A binder for this site on tyrosine phosphatase-like protein N2, from Bracoviriform, faced two chemical problems at once. An exposed β-strand offered backbone groups in need of hydrogen-bond partners, while the helices around it presented a mixture of nonpolar and charged side chains. All structures and effects described here came from computation, and none from experiment.

The target sequence: MQGPMKNTVADFWKVVWQQHSHVIVMLTKIKEGGNEKCHQYWCPYEDNLLVTEEYTIKTLRVTVRPNYIRTFLEITDKTTQRSRKITHFQCLHWPEHSMPSDLAWFIDFIKMTNRVRKAVHEDILGRFQRVF

The starting binder, a minibinder of 66 residues: QSFYDFYGGKIYLDPKNGHIVFVLNVDDEDEAELKAMILEMLEAVLRNASKKQRKFVRAALKELEK

The two are predicted to dock like this:
């Protein structure tokens, strides 16, 4: 039997699915070294799956930038086999210094995540019009 | 428990790891609604930030409100 982290991960994805979310933004403490395991709610490596009781979460693409990682995910409901694309942003450099450049970057980062959310919304509307 | 409502969707707080995760679900907003969402995200960060991060977040709030 696995520890409580698996149950928490399953609950997280259930909320994401129920909310019909397409964008996730994560603020995390900076960790030195690459000793992070796939214990979080997603797998950080392309073509790998995280499996929960109700969903599978496949990592499709990982784009690394100096201050954030963008991960393109696909969540699939095991019962219905329906899938959704999710864009995940992990902020790598949670600011510990109050410098003007860090502040401006953080605001621009938040605005960037919202622009991606709007672009996904417009793509969904375009697909609907094409099929209908 | 770990999930809370806010204007832009849901916030997940992981006290063991100190992660703050925003699950965004607000569709179509004008500039005022976007600003309100960002302010709420920063307020959520303030509730869970270290002392050093609070100074940064308060500066961000002040800059955004200009």
């Amino acid at each position: 039997m696995q520890g409580p982290m698996k149950n928490t991960v399953a609950d997280f994805w259930k909320v994401v699915w129920q909310q019909h979310s397409h964008v996730i933004v994560m603020l995390t403490k900076i960790k030195e070294g690459g000793n992070e395991k796939c214990h979080q709610y997603w797998c950080p490596y392309e073509d790998n799956l995280l499996v929960t009781e109700e969903y599978t979460i496949k990592t499709l693409r990982v784009t690394v930038r100096p201050n954030y990682i963008r991960t393109f995910l696909e969540i699939t409901d095991k019962t219905t086999q329906r899938s959704r694309k999710i864009t995940h942003f992990q902020c790598l450099h949670w600011p510990e210094h109050s410098m003007p450049s860090d502040l401006a970057w953080f605001i621009d980062f938040i605005k960037m995540t919202n622009r991606v959310r709007k672009a996904v919304h417009e793509d969904i509307l375009g697909r609907f019009q094409r099929v209908f | 428990q770990s999930f809370y409502d806010f204007y832009g969707g849901k916030i997940y707080l992981d006290p063991k790891n100190g992660h703050i995760v925003f699950v965004l679900n607000v569709d179509d907003e004008d500039e005022a609604e976007l600003k309100a969402m960002i302010l709420e995200m920063l307020e959520a960060v303030l509730r869970n930030a270290s002392k050093k991060q609070r100074k940064f977040v308060r500066a961000a709030l002040k800059e955004l409100e200009k």

In the starting model, the binder's third strand paired with the target's Val23, Val25 and Leu27. Its first two strands lay against the target helix bearing Phe12, and its two helices covered the target surface from Trp94 to Asn114. Each variant was compared with the current lead, initially this design.

V57L changed a valine in the binder's second helix that grazed the target's Trp94. For this variant, predicted binding was lower, and the lead was unchanged. No reliable complex emerged, so it remained only a guess that the longer leucine crowded its surroundings.

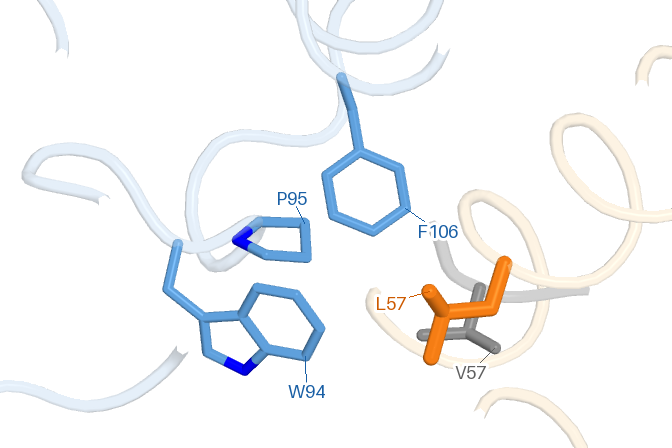
V57L near the target's Trp94, Pro95 and Phe106, with the old side chain gray, the new one orange and target residues blue. Only one of the repeated predictions is pictured each time, with dashes for its possible hydrogen bonds; some don't hold up in repeat predictions, and the text doesn't count them.

K55S replaced a lysine on the same helix that lightly brushed the target's Ser98. The binder bearing it was predicted to engage the target less tightly than the current lead, and could not be placed with confidence. So faint a contact explained little, though serine generally supports a helix less well than lysine.

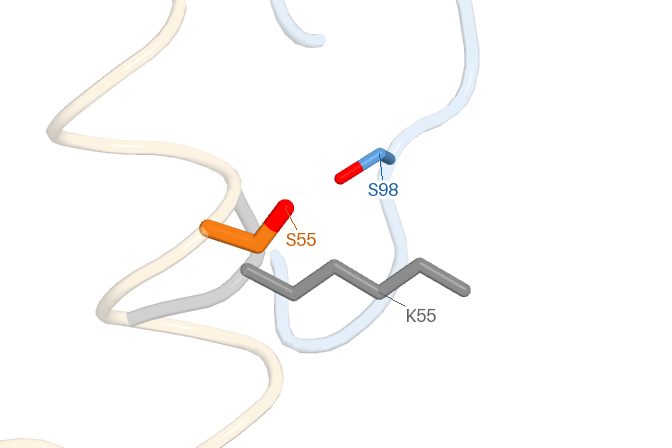
K55S beside the target's Ser98.

D27T+Q53D altered the binder's loop residue Asp27, which skimmed the target's Arg117 and His121, and its Gln53, which rested on the target's Trp94. The variant was a weaker binder in the prediction, with no dependable geometry. Removing an acid near an arginine or adding one beside a tryptophan could each have been costly.

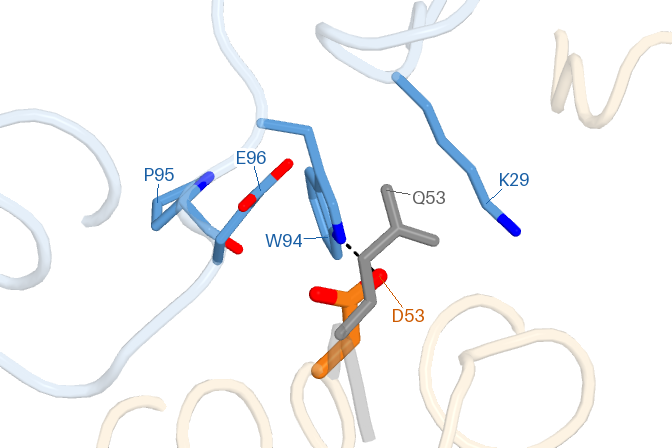
Q53D with the target's Lys29, Trp94, Pro95 and Glu96.

Y12Q exchanged a tyrosine in the binder's second strand that lay against the target's Thr8 and Phe12. Computed binding fell, and the starting design remained the lead. The arrangement became uncertain, probably because a flexible amide was a poor substitute for a flat ring against phenylalanine.

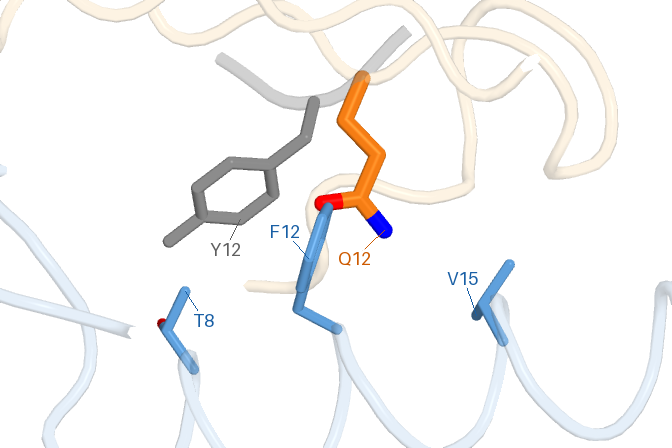
Y12Q with the target's Thr8, Phe12 and Val15.

E29M changed a glutamate in the binder's loop that made a backbone hydrogen bond with the target's Lys118. This variant was modelled to hold the target more tightly and became the current lead. Met29 only grazed the target's Arg117 and Lys118, but the binder's Asp27 gained a backbone hydrogen bond to Arg117, while its Met37 drew away from the target's Asn114. The benefit may have come from how the whole loop settled.

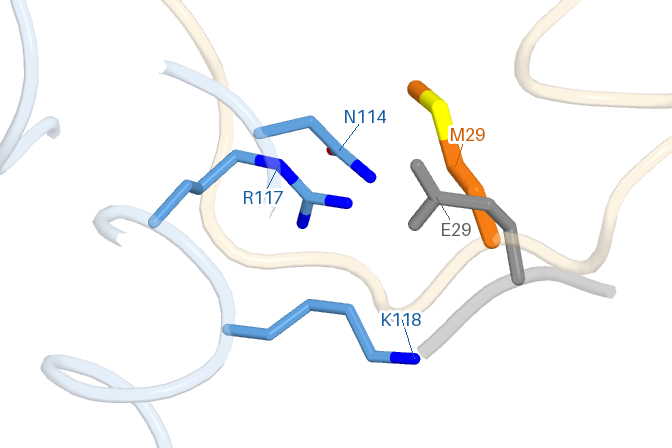
E29M near the target's Asn114, Arg117 and Lys118.

L24R+L34I altered two binder leucines. Leu24 hydrogen-bonded through its backbone to the target's Ser21 and Val23 and leaned on the target's Val23 and Val25, while Leu34 met the target's Asn114. The variant was predicted to be a much weaker binder, and no trustworthy complex formed. A charge against the valines was a plausible cause, though the β-branched isoleucine might also have disturbed its helix.

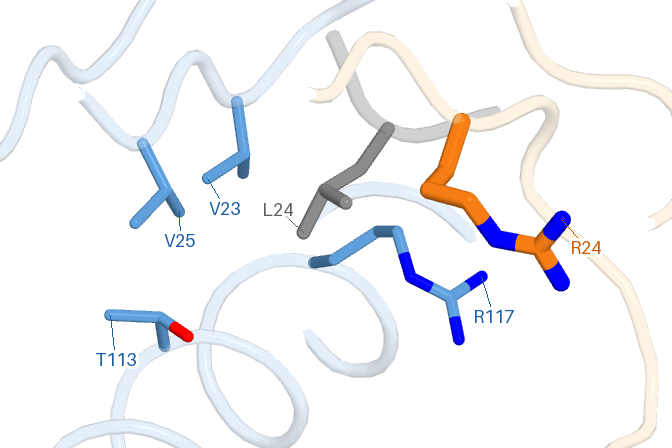
L24R with the target's Val23, Val25, Thr113 and Arg117.

K10W replaced a lysine in the binder's second strand that lay along the target's Val15 and Gln19. Predicted binding was far lower, and the binder's position became unclear. A bulky, rigid indole may not have fitted where a slender chain had lain.

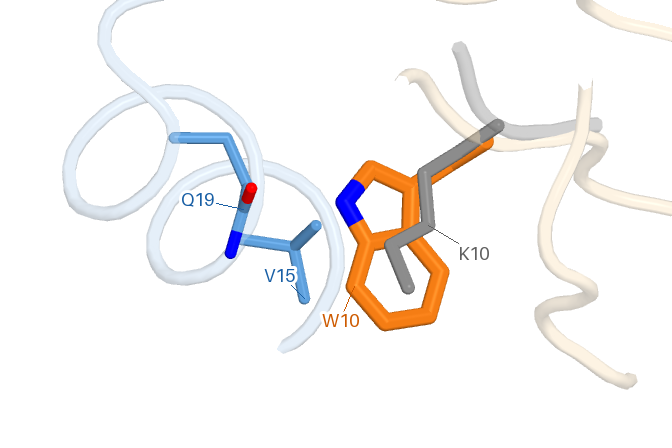
K10W beside the target's Val15 and Gln19.

M41Q changed a methionine in the binder's first helix that rested against the target's Ile110. The binder bearing it was expected to engage the target far less tightly than the current lead. No credible arrangement was found. Glutamine has a similar length, but its amide would have found no hydrogen-bond partner on isoleucine.

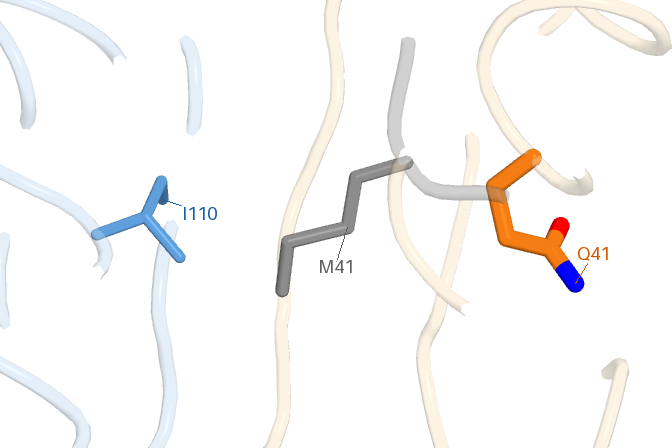
M41Q by the target's Ile110, with the variant laid onto the earlier design's pose.

F56A truncated a phenylalanine in the binder's second helix. It touched the target's Ser98 in the current lead, and had reached the target's Trp94, Pro95, Asp102, Leu103 and Phe106 in the starting model. The variant was a weaker binder by computation and was dropped. Ala56 kept no stable contact, and the binder shifted, bringing its Val45 onto the target's Leu27 and Phe106 and its Val57 onto the target's Leu103. These contacts apparently did not make up for the ring.

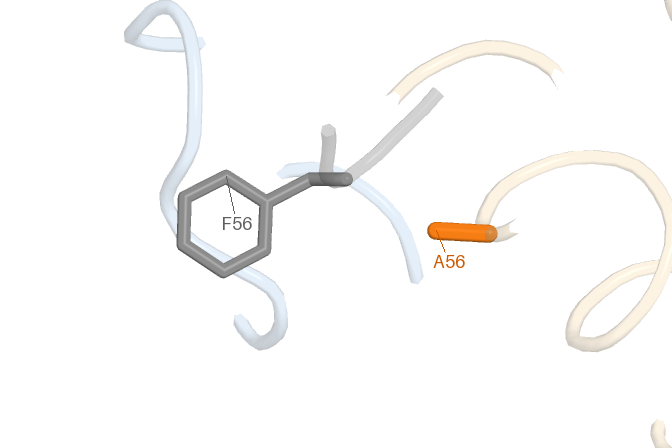
F56A, with the old binder laid onto the new pose and no target residue close enough to be drawn.

V26D replaced a valine in the binder's loop whose backbone hydrogen-bonded to the target's His121. Predicted binding was higher, and this variant took the lead, carrying E29M with it. Asp26 kept the same bond, so the contacts did not explain the gain. An acid may simply have suited the neighborhood of the target's Arg117 and His121.

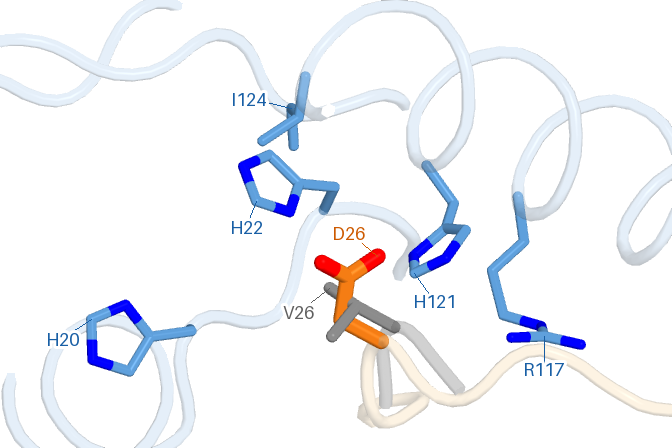
V26D with the target's His20, His22, Arg117 and His121.

N17L+I20S changed the binder's Asn17, which brushed the target's Lys29 and Lys37, and its Ile20, which paired backbone to backbone with the target's Leu27. This variant was modelled to engage the target much less tightly and had no well-defined placement. Serine favors strands less than isoleucine and might have loosened the pairing, but the two mutations were not separated.

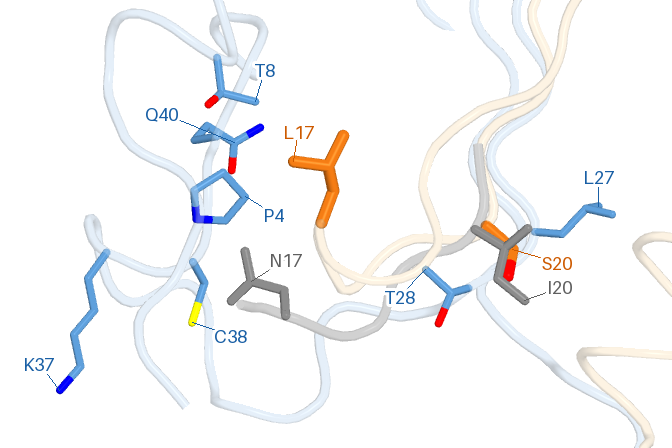
N17L+I20S near the target's Leu27, Thr28, Lys37 and Cys38.

L24E altered the binder's Leu24 alone, which retained its backbone bonds and now touched the target's Arg117 as well as Val23 and Val25. The variant was a far weaker binder in the prediction, without a reliable complex. Even with an arginine nearby, an acid failed as the earlier base had, suggesting that the valines needed nonpolar cover.

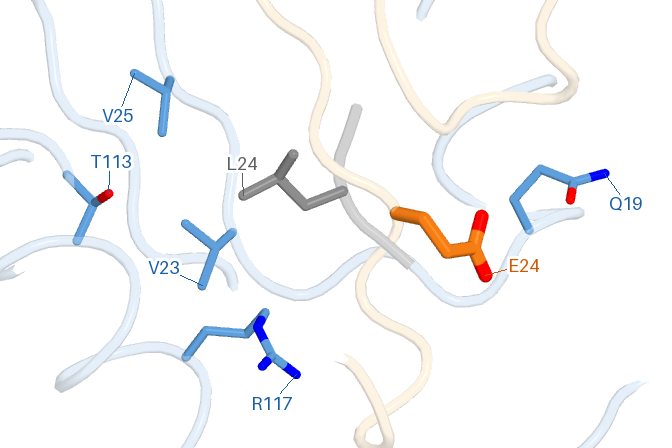
L24E with the target's Val23, Val25 and Arg117.

V21R+L24N changed that same leucine together with the binder's Val21, which nestled against the target's Phe12, Met26 and Tyr41. Computed binding was much lower, and the geometry was unresolved. Arginine seemed ill suited to that nonpolar cluster, although losing the leucine could have been enough by itself.

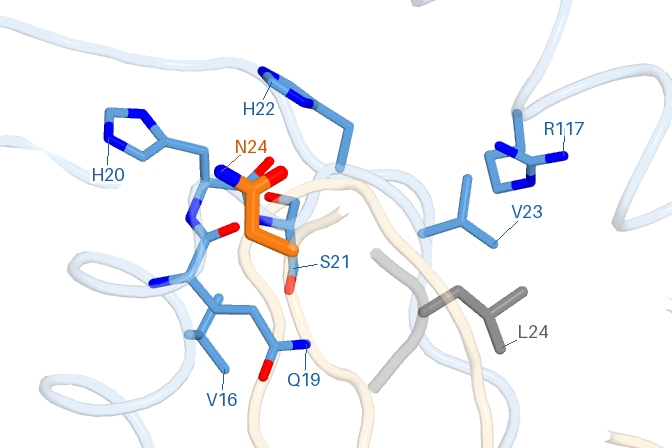
L24N near the target's Ser21, Val23 and Arg117, with the variant laid onto the earlier design's pose.

H19Q+D27F replaced the binder's His19, which lay on the target's Met26, Thr28 and Cys38, and its Asp27, whose backbone bonded to the target's Arg117. The variant was predicted to engage the target about as tightly as the current lead, which stayed in place. Gln19 kept the Met26 contact and hydrogen-bonded to the target's Gln40, while Phe27 preserved the backbone bond. Either both positions were tolerant or the effects cancelled.

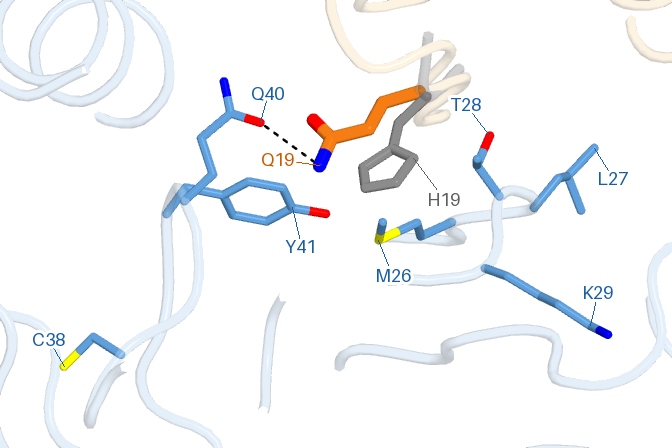
H19Q with the target's Met26, Thr28, Cys38 and Gln40.

K10M+V23I altered the binder's Lys10, still along the target's Val15 and Gln19, and its Val23, which touched the target's Phe12 and Val16 and made a backbone hydrogen bond to Gln19. The variant was a stronger binder in the model, and both mutations were carried forward. Met10 kept the lysine's contacts, and Ile23 added the target's Val15 but lacked the hydrogen bond. The binder's Phe3 and Phe22 also gained contact with the target's Asp11 and Val25, respectively. Modestly greater nonpolar coverage probably helped, though neither mutation could be credited alone.

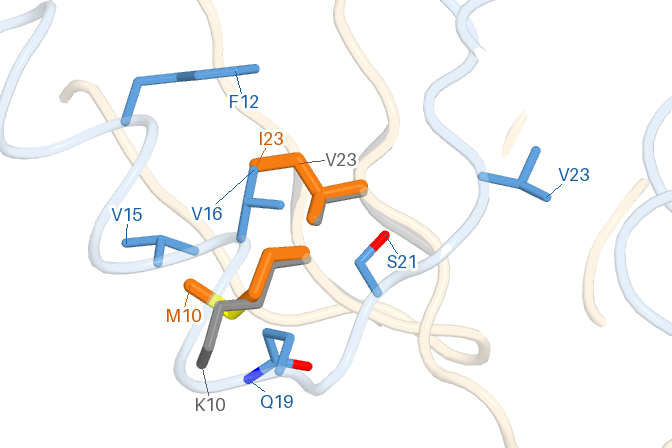
K10M+V23I with the target's Phe12, Val15, Val16 and Gln19.

M37H+M41L changed two methionines in the binder's first helix: Met37 grazed the target's Ile110 and Asn114, and Met41 rested on Ile110. Predicted binding dropped sharply, and no convincing complex remained. With M41Q, this hinted that position 41 needed both the shape and the nonpolar character of methionine, but the histidine might equally have been responsible.

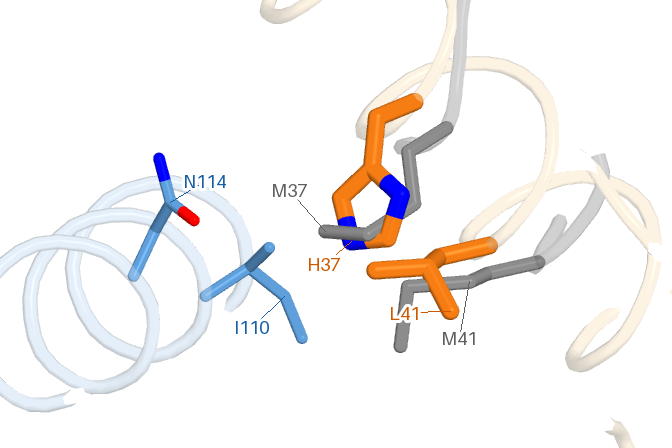
M37H+M41L with the target's Ile110 and Asn114.

I38E replaced an isoleucine on that helix that also lay against the target's Ile110. The binder bearing it was predicted to engage the target more tightly and became the current lead. Glu38 kept the Ile110 contact and extended to hydrogen-bond with the target's Asn114. The binder's Asn25 gained hydrogen bonds to the target's Arg117, and its Met37 took over from its Leu34 against Asn114. Glutamate seemed to suit this boundary by offering methylenes to one residue and a carboxylate to the other.

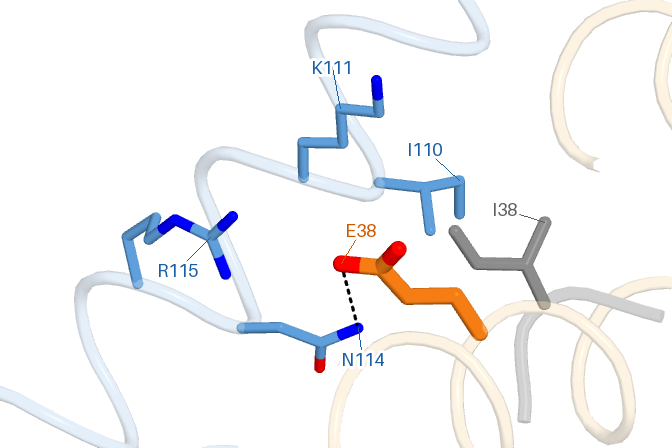
I38E with the target's Ile110, Lys111, Asn114 and Arg115.

M29E+Q53H changed the binder's Met29, which now lay on the target's Arg117 and made a backbone hydrogen bond with Lys118, and its Gln53, which only skimmed the target's Trp94 and Pro95. The variant was a weaker binder by prediction and was not kept. Glu29 formed a salt bridge with Arg117, His53 settled on Trp94 and bonded to the backbone of the target's Ile30, and the binder's Asp26 gained a hydrogen bond to the target's His121. However, the binder's Glu38 lost its bond to the target's Asn114. The result agreed with the earlier preference for methionine at 29, without isolating it, and showed that new polar contacts need not improve a design.

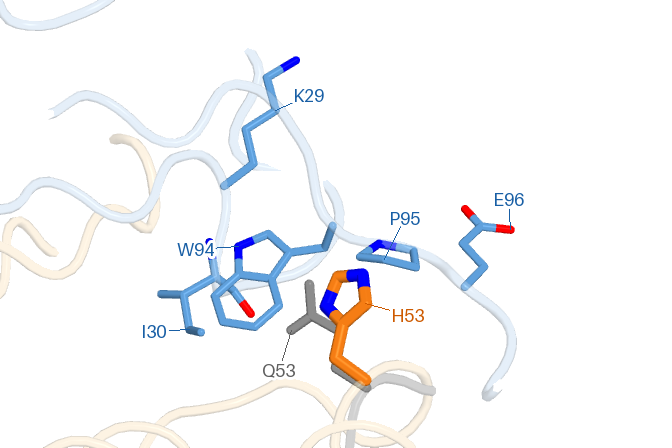
Q53H with the target's Lys29, Ile30, Trp94 and Pro95.

The best design overall carried K10M+V23I+V26D+E29M+I38E. It was predicted to bind far better than the starting design, with a confidently modelled interface.

Its sequence: QSFYDFYGGMIYLDPKNGHIVFILNDDDMDEAELKAMELEMLEAVLRNASKKQRKFVRAALKELEK

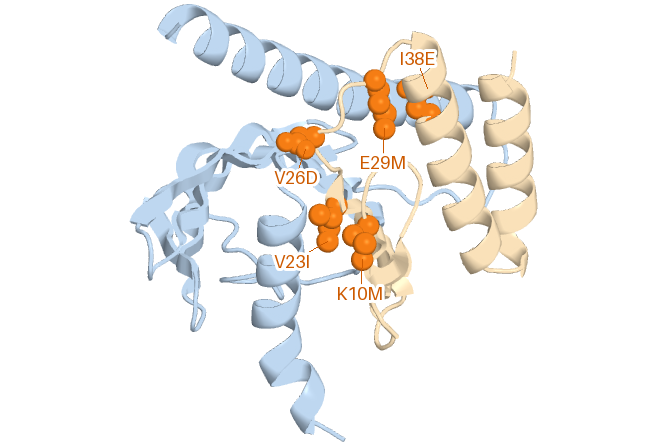
The whole final complex, with the target pale blue, the binder pale orange and side chains that differ from the start as orange spheres.

The predictions favored a binder that paired its third strand with the target's Val23 to Leu27 and flanked that pairing with nonpolar side chains. On the binder, these were leucine at 24 by the target's valines, and Val21, Ile23 and aromatic Tyr12 around the target's Phe12. A slender chain suited binder position 10, methionine suited 41 near the target's Ile110, and the large ring of Phe56 suited the region around the target's Pro95 and Phe106.

Acids were favored selectively, with aspartate at binder position 26 near the target's His121 and glutamate at 38 reaching the target's Asn114, whereas methionine was preferred at 29 despite basic neighbors. The predictions argued against charged or polar residues at 24, glutamine at 12 or 41, tryptophan at 10, and trimming the side chain at 56. Even the lightly touching binder positions 55 and 57 did not accept the replacements tried.